Client: How does a binder grip a surface where exposed hydrophobic side chains sit among charged ones? That is the problem at this site on a Flavobacteriaceae cysteine dioxygenase.

The target sequence is: MNSTKIPQDPVQTLSELISVLDEEERANYTTILKSLNLPITEFEKYATWSNTCYTRNCIVENENFELILICWENEQSTPVHDHGGEECWVRFLKGEFKENIYKENDEGQLDIVKTTRTQSGDISYMVDFMGYHNLENLSNKRSMSLHLYAKPIKDCNVYDVKRNKFVRKELSYDTLEGIQQTKTKKTKKSICLN

My starting nanobody is: EVQLVESGGGLVQTGDSLRLSCAASGSTSPIYSAAWFRQAPGKQRELVARVFSSGSTRYADFAKVRFTISRDTAKQTVYLQMSSLRPEDTAVYYCAVDIDDEAYWGQGTQVTVSS

Structure prediction before any mutation:
């Protein structure tokens, strides 16, 4: 019936964020993420760090969305990739990042069409038809970003430079609800190319 | 101000065809990419097809054989040709476009396929 809601007070805790995301439609996710004013300590309790690859720390996953904290050591980056057909929001929590947006040119080759340097508090939005991107930690120190997918993704397409084509890669979490995930047949590493 | 106007939906019978249209106005910049999504009652919205300015396309598995996405750059219009429609194709279909690295979404057009 009524599809429009008046914006609520700014979200103050991570638990409140999760509750709001559970209750709201994806059309409101941008506004919700823009309103975040959480102390970094709300996220630090989920943070893990690795010198070999950024980490994917799942705060919550359900059939409607997944909320992932990504923790980046100095100079860590993603490959060029898509988002499995889903809407993705990135709220940059700490540090400075470079985001490159890639699109196919008329010859089928990938061109960078936009490069953005971000600060803490900035939001990036992508959905599959907008092309591809990569993220790089530009800080000479640890950085953190919050990733919201409007539906959990299990895999995505990653650009293989040697083969000059996209290949499908399975995604996995390093931690789930604060619990370290061990390697099993059902657990796979996050996307990372050293 | 970019505006998307979707049209071509309606009530049809199993086996029929429909062509959905999505016209973009309010921008002199070209459409870099476009997509159709759909949301059936009680289901999550899902990608149907997308096309880049290069002509490169991608289709959901259910759409690969029966649906074709295309575009008319001169008219700033995106199409979805749907053939061999089935009751499970009943959904609200949404057009989405990327203009100047901004996503714009249509309000949706209903497609209902009766048996």
């Amino acid at each position: 019936m009524n599809s429009t809601k008046i914006p609520q007070d700014p979200v103050q805790t991570l638990s409140e964020l999760i509750s709001v995301l559970d209750e709201e439609e994806r059309a409101n996710y941008t506004t919700i993420l823009k309103s975040l004013n959480l102390p970094i300590t709300e996220f630090e309790k989920y943070a893990t760090w690795s010198n070999t690859c950024y980490t994917r720390n799942c705060i919550v996953e359900n059939e409607n969305f997944e909320l992932i904290l990504i923790c980046w050591e100095n100079e860590q980056s993603t490959p060029v990739h898509d988002h499995g057909g889903e809407e993705c929001w990135v709220r940059f929590l700490k540090g400075e990042f470079k985001e490159n947006i890639y699109k196919e040119n008329d010859e089928g080759q990938l061109d960078i069409v936009k490069t953005t340097r971000t600060q803490s508090g900035d939001i990036s939005y992508m959905v599959d038809f907008m092309g591809y991107h990569n993220l790089e930690n530009l800080s000479n120190k640890r950085s953190m970003s919050l990733h919201l997918y409007a539906k959990p993704i299990k895999d995505c397409n990653v650009y293989d430079v040697k083969r000059n084509k996209f290949v499908r890669k399975e995604l996995s979490y390093d931690t789930l609800e604060g619990i370290q995930q061990t390697k099993t047949k059902k657990t796979k590493k996050s996307i990372c190319l050293n | 101000e970019v505006q998307l106007v979707e049209s071509g939906g309606g009530l049809v019978q199993t086996g029929d065809s429909l062509r959905l249209s999505c016209a973009a106005s309010g921008s002199t910049s070209p459409i870099y990419s476009a997509a159709w999504f759909r949301q059936a009652p009680g289901k999550q919205r899902e990608l149907v097809a997308r096309v880049f300015s290069s002509g490169s396309t991608r289709y959901a598995d259910f759409a690969k054989v029966r649906f074709t996405i295309s575009r008319d750059t001169a008219k700033q219009t995106v199409y979805l040709q749907m053939s061999s429609l089935r009751p499970e194709d009943t959904a609200v279909y949404y057009c989405a476009v990327d203009i100047d690295d901004e996503a714009y979404w249509g309000q949706g057009t209903q497609v209902t396929v009766s048996s």

Consultant: It must cover the greasy parts without stranding charges away from water. Every structure and binding effect I describe is computed, and none is measured. Numbering runs sequentially along each chain, without an antibody scheme. Mutations are always in the binder, and we compare each variant with the baseline, the best design so far.

Client: The binder's Ser33, in CDR1, rests against target Phe129 and hydrogen-bonds to its backbone. Ser53, in CDR2, grazes target Glu104 and Asp106. Would you expect Ser33Met with Ser53Ala to help?

Consultant: No, the pair should greatly hinder engagement. No reliable pose emerges. Methionine may be too bulky beside Phe129, though the two mutations cannot be separated.

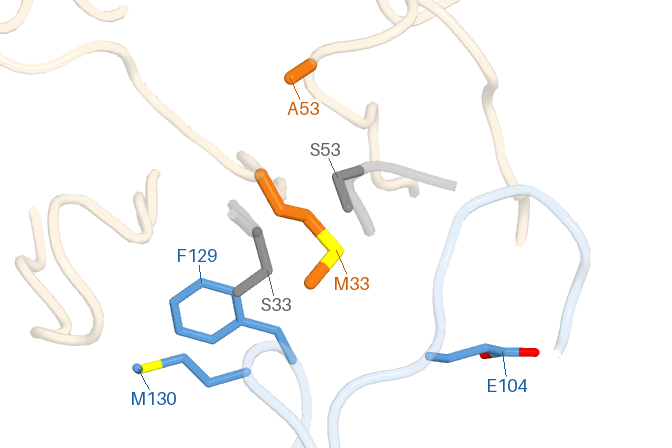
Ser33Met and Ser53Ala near target Glu104, Phe129 and Met130, with old side chains gray, new ones orange and target residues blue. Here and below, any dashes link polar atoms that lie close in one sampled model; only those that persist from model to model count as bonds in the text.

Client: Ala103, in CDR3, sits against target Phe129 and Met130. Is my colleague right that Ala103Asp binds more poorly?

Consultant: Yes, predicted binding is far weaker. The binder adopts another pose, with the aspartate merely brushing target Lys165. Burying a charge against hydrophobic side chains is probably too costly.

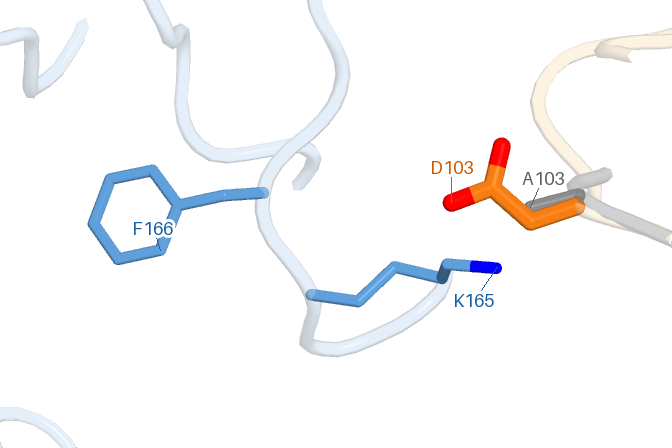
Ala103Asp with target Lys165 and Phe166, the old binder laid onto the new pose.

Client: In CDR2, Phe52 contacts target Glu104, Phe129 and Tyr132, while Arg58 forms salt bridges with target Asp82 and Asp128. Suppose we introduce Phe52Arg and Arg58Lys?

Consultant: Probably little change in predicted binding. Arg52 hydrogen-bonds to target Tyr132 and the backbone of Asp128 and Gly131, but Lys58 gives up the salt bridges and lies near target Arg168. Gains and losses may cancel, and the starting design remains the baseline.

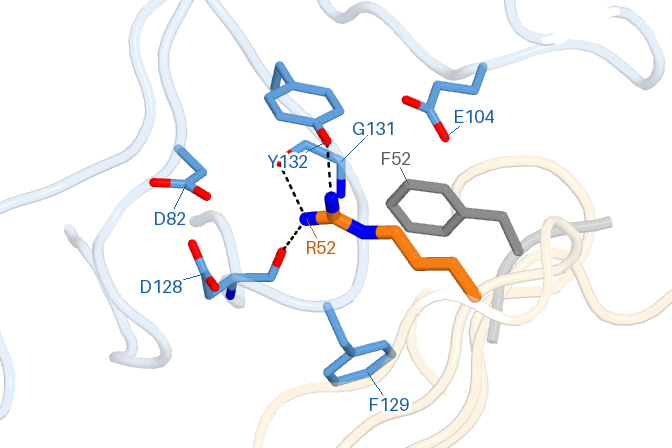
Phe52Arg among target Asp82, Glu104, Asp128, Phe129, Gly131 and Tyr132.

Client: Ser33 touches target Phe129, and Ser54, in CDR2, hydrogen-bonds to target Glu104. True or false: Ser33Asn with Ser54Ala makes a weaker binder.

Consultant: True, much weaker in the prediction. Asn33 keeps serine's contacts, but Ala54 lets go of Glu104, as does the binder's Ser56. Its Phe52 also leaves target Phe129 and Tyr132. Either the missing hydroxyl or the larger residue at 33 could be unsettling CDR2.

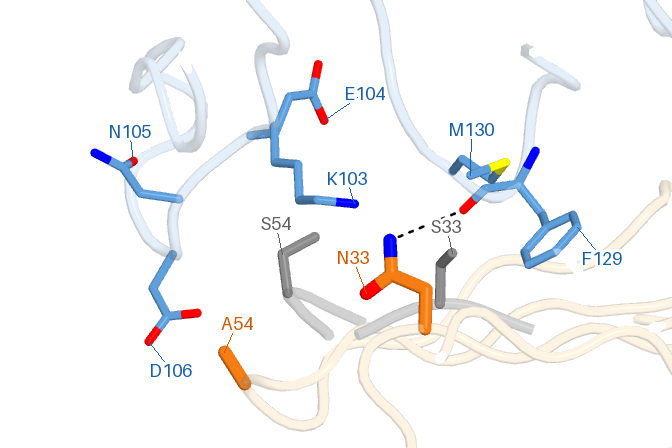
Ser33Asn and Ser54Ala near target Lys103, Glu104, Phe129 and Met130.

Client: Glu102, in CDR3, only skims target Met130. My claim is that Glu102Met and the baseline bind about equally. Is that true?

Consultant: True, they are predicted to be about equal. Methionine also just skims Met130, so it probably buries too little surface to matter. We keep glutamate.

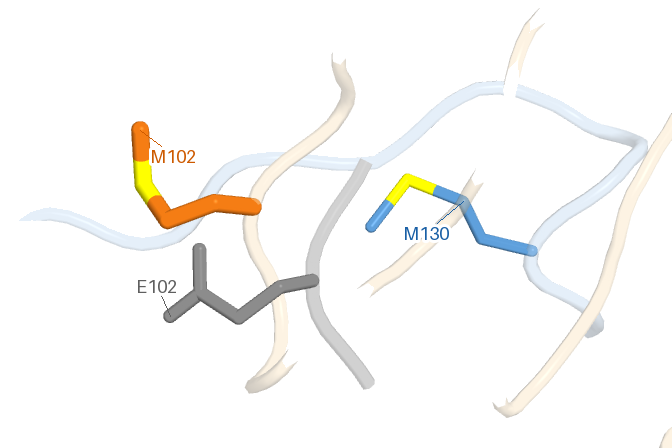
Glu102Met beside target Met130.

Client: Tyr32, in CDR1, leans on target Lys103, and Phe52 on target Glu104, Phe129 and Tyr132. Is binding impaired by Tyr32Val with Phe52Arg?

Consultant: Not at all; predicted binding is enhanced, and this becomes the baseline. Val32 still reaches Lys103. Arg52 stays against Phe129 and Tyr132, forms salt bridges with target Asp82 and Asp128, and hydrogen-bonds to Tyr132 and the Asp128 backbone. Arginine's long stem and positive tip seem suited to aromatic rings bordered by acids, though valine may share the credit.

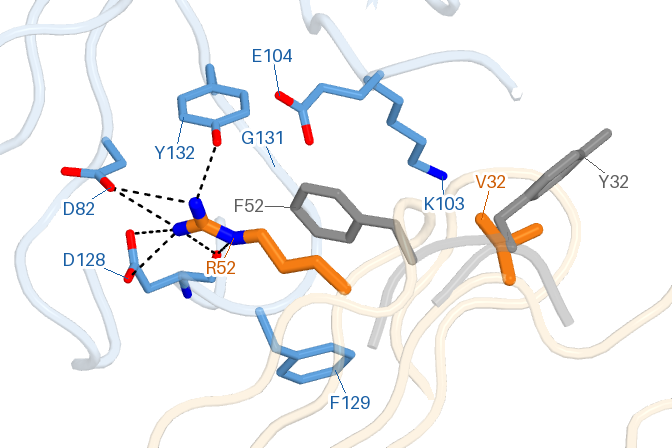
Tyr32Val and Phe52Arg with target Asp82, Lys103, Asp128, Phe129 and Tyr132.

Client: Now Arg52 holds those acids, Arg58 hydrogen-bonds to the backbone of target Gly84, and Ser33 still meets target Phe129. Would you expect Ser33Asp, Arg52Glu and Arg58Lys together to help?

Consultant: No, they should hinder engagement severely. The pose shifts: Asp33 pairs with target Lys103, Glu52 lies against that same lysine, and Lys58 pairs with target Glu104. Reversing the charge at 52 plausibly drives it from the aspartates, and the new salt bridges do not appear to compensate.

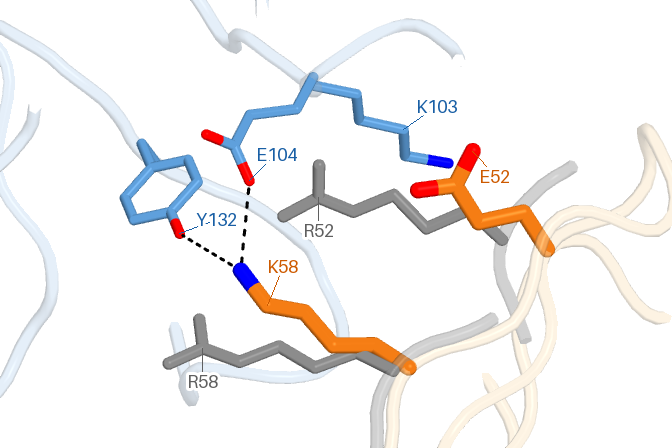
Arg52Glu and Arg58Lys with target Lys103, Glu104 and Tyr132, the old binder laid onto the new pose.

Client: Ser33 has that hydrogen bond to the backbone of target Phe129. My colleague thinks Ser33Gly binds more poorly. Is that so?

Consultant: No, it is predicted to bind more strongly and becomes the baseline. Gly33 hardly touches Phe129, but the binder's Asp98 now lies against that ring, its Arg50 pairs with target Asp128, and its Ala103 meets target Tyr125. Removing the side chain may let the surfaces settle together, outweighing the lost bond.

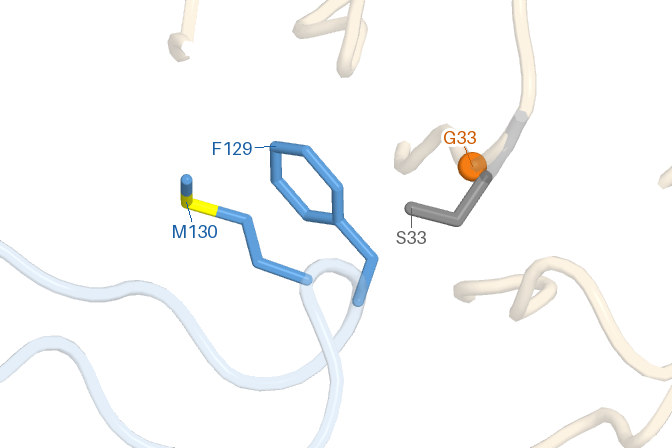
Ser33Gly beside target Phe129 and Met130.

Client: In CDR2, Arg50 and Arg52 both touch target Phe129 and pair with Asp128, and Arg52 also holds target Asp82 and Tyr132. Suppose we introduce Arg50Phe and Arg52Phe?

Consultant: Predicted binding would probably change little, so the arginines stay. Both rings lie against Asp128 and Phe129, and Phe50 also covers target Gly85 and Val127. The binder's Arg58 takes over Asp82. Broader packing may offset the lost polar bonds.

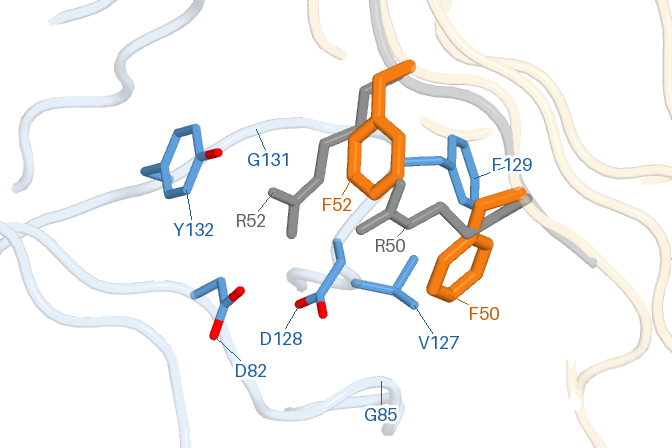
Arg50Phe and Arg52Phe among target Asp82, Gly85, Val127, Asp128, Phe129 and Tyr132.

Client: Gly33 grazes target Phe129, while Ala35, in CDR1, and Arg50 press against it, the latter also pairing with target Asp128. True or false: Gly33Ser, Ala35Arg and Arg50Lys together weaken binding.

Consultant: True, predicted binding is much weaker, with no dependable pose. Restoring serine undoes an improvement, and a long, charged residue at 35 may crowd Phe129. Their shares, and lysine's, are unresolved.

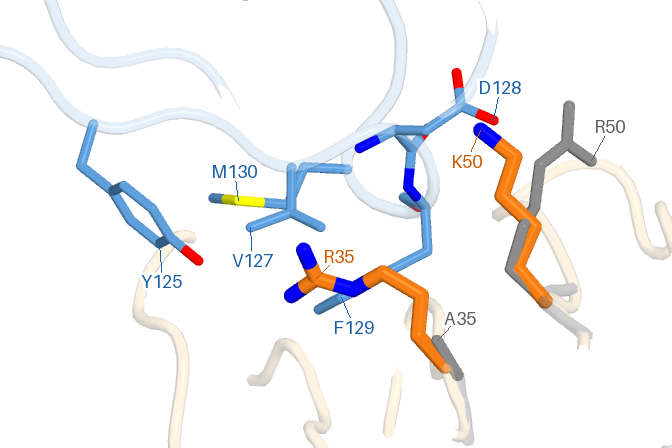
Ala35Arg and Arg50Lys near target Tyr125, Val127, Asp128, Phe129 and Met130, the variant laid onto the earlier design's pose.

Client: Asp101, in CDR3, forms a salt bridge with target Lys103 and touches Val113 and Lys114. I claim Asp101Asn binds about as well as the baseline. True or false?

Consultant: True, about equally by prediction. Asparagine hydrogen-bonds to Lys103 and the Val113 backbone, which apparently makes up for the missing charge. The baseline is unchanged.

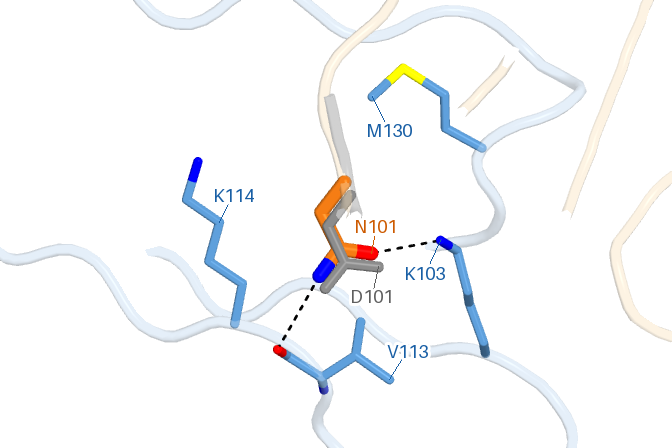
Asp101Asn with target Lys103, Val113 and Lys114.

Client: Arg52 links target Asp82, Asp128 and Tyr132. Ser54 touches target Glu104, and Ala103 touches target Tyr125 and Met130. Is binding impaired by Arg52Trp, Ser54Val and Ala103Pro?

Consultant: Yes, heavily impaired in the prediction. The pose shifts, with Trp52 against target Lys103, Glu104, Gly131 and Tyr132, and Val54 against target Asn105. Pro103 keeps alanine's partners. Tryptophan's bulk and inability to form salt bridges may contribute, but no mutation is isolated.

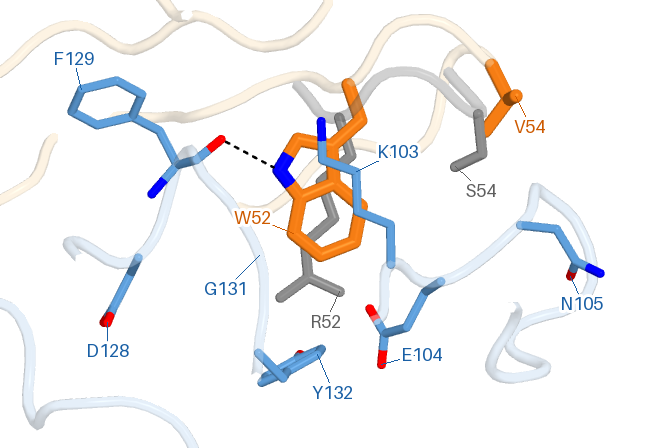
Arg52Trp and Ser54Val near target Lys103, Glu104, Asn105, Phe129 and Tyr132, the old binder laid onto the new pose.

Client: Thr28, in CDR1, has no lasting contact. Arg58 bonds to target Gly84 and Asp128, close to Arg168, and Asp101 pairs with target Lys103. Would you expect Thr28Asp, Arg58Glu and Asp101Phe to help?

Consultant: No, engagement should suffer greatly. Neither Asp28 nor Glu58 finds a steady partner, and Phe101 touches target Val113 and Lys114 without bonding to Lys103. That lost bond may matter, as may placing glutamate near the target's aspartates.

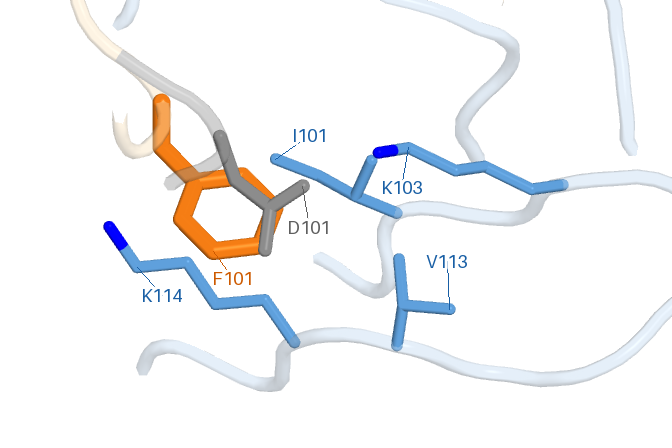
Asp101Phe with target Ile101, Lys103, Val113 and Lys114.

Client: Ser53 brushes target Lys103 and Glu104, while Arg58 and Asp101 have the partners just described. Is my colleague right that Ser53Ala, Arg58Lys and Asp101Phe together bind more poorly?

Consultant: Yes, predicted binding is weaker. Ala53 scarcely reaches Lys103, and Lys58 keeps the bond to target Gly84 but loses Asp128. Phe101 lies against target Lys103 and Val113. Since asparagine is tolerated at 101, I suspect that lysine prefers a polar partner, although phenylalanine never appears alone.

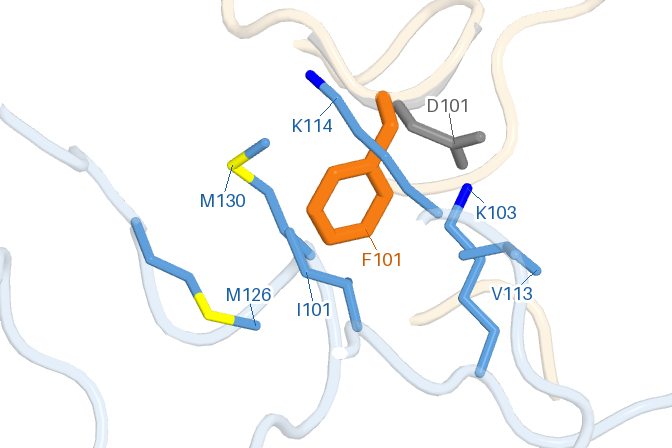
Asp101Phe near target Lys103, Val113, Lys114 and Met130.

Client: Suppose we introduce Arg52Tyr and Ser53Ile, where arginine holds target Asp82, Asp128 and Tyr132, and serine grazes target Lys103 and Glu104?

Consultant: Predicted binding would probably weaken. Tyr52 hydrogen-bonds to Asp128 and touches target Phe129, while Ile53 rests on Lys103. Those contacts seem a poor exchange for arginine's links to Asp82 and Tyr132.

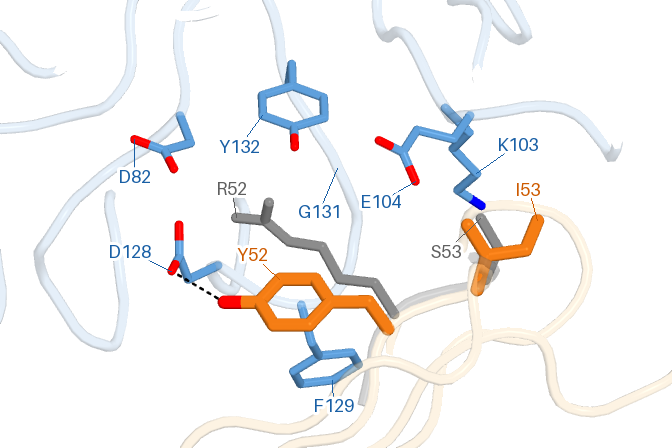
Arg52Tyr and Ser53Ile among target Asp82, Lys103, Asp128, Phe129 and Tyr132.

Client: Arg52 also lies against the rings of target Phe129 and Tyr132. True or false: Arg52Ile alone makes a weaker binder.

Consultant: True, it is predicted to be weaker. Isoleucine touches both rings but makes no salt bridges or hydrogen bonds. This suggests that arginine's polar tip contributes, and that Phe50 may have cushioned its loss earlier.

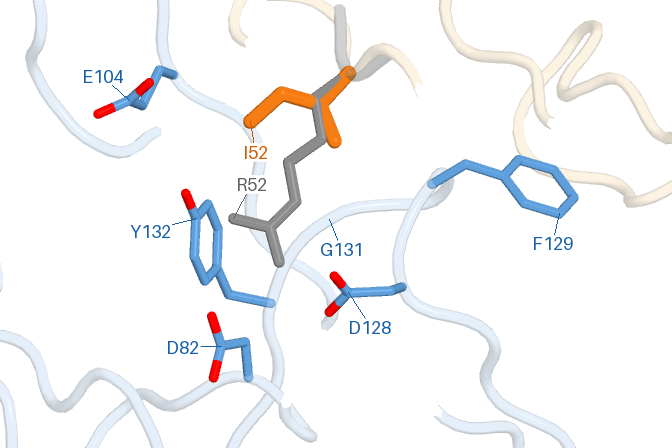
Arg52Ile with target Asp82, Asp128, Phe129 and Tyr132.

Client: Val32 only brushes target Lys103, Asp101 pairs with it, and Arg58 bonds to target Gly84 and Asp128 near Arg168. I claim Val32Gly, Arg58Ala and Asp101Asn together leave binding about equal. True or false?

Consultant: False; the variant is predicted to bind better and becomes the baseline. Gly32 and Ala58 make no steady contacts, and Asn101 hydrogen-bonds to Lys103 and the backbone of target Val113. The binder's Arg50 and Arg52 also lose their salt bridges to Asp128, so the contacts do not readily explain the gain. Asp101Asn alone changes little, hinting that the smaller side chains matter, perhaps by easing repulsion from Arg168.

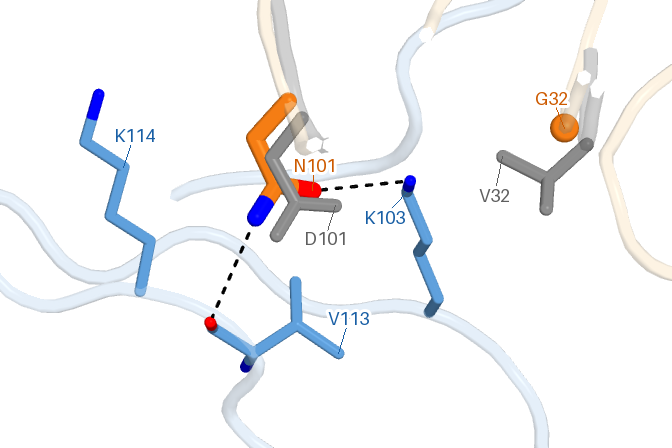
Val32Gly and Asp101Asn near target Lys103, Val113 and Lys114.

Client: Which design is best overall?

Consultant: That last one, predicted to bind far better than the start, with a confidently modelled interface. It carries Tyr32Gly, Ser33Gly, Phe52Arg, Arg58Ala and Asp101Asn.

Its sequence is: EVQLVESGGGLVQTGDSLRLSCAASGSTSPIGGAAWFRQAPGKQRELVARVRSSGSTAYADFAKVRFTISRDTAKQTVYLQMSSLRPEDTAVYYCAVDIDNEAYWGQGTQVTVSS

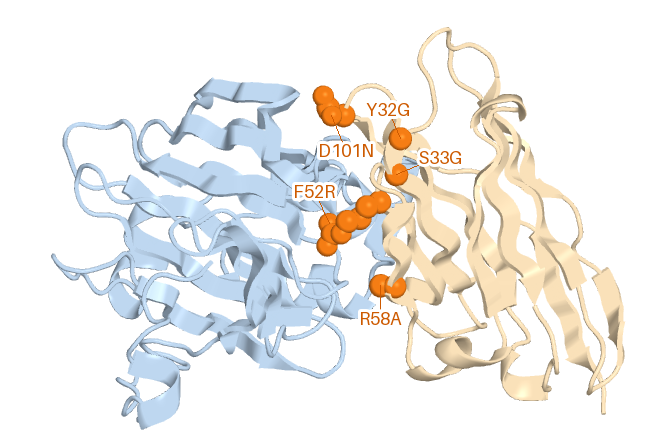
The final complex, with the target pale blue, the binder pale orange and side chains that differ from the start as orange spheres.

Client: What does this target want from a binder?

Consultant: The predictions favor room around the target's Phe129 and Met130. The binder supplies it with glycine at 33 and alanines at 35, 96 and 103, flanked by Arg50 and Asp98. At 52 they favor arginine, which bonds to target Asp82, Tyr132 and the Asp128 backbone, although phenylalanines at both 50 and 52 do comparably.

Target Lys103 appears to want polar partners, here the binder's Asp98 and either aspartate or asparagine at 101. Binder positions 32 and 58 can be small. The framework extends the interface, with Gln44 bonding to the backbone of target Glu24 and Arg26, and Arg45 pairing with target Glu87, though neither is varied here.

The clearest things to avoid are aspartate at binder position 103 and a lone swap to a hydrophobic residue such as isoleucine at 52. Less certainly, because these come in combinations, the predictions disfavor larger residues at 33 or 35, acids at 52 or 58, losing serine at 54, and phenylalanine at 101.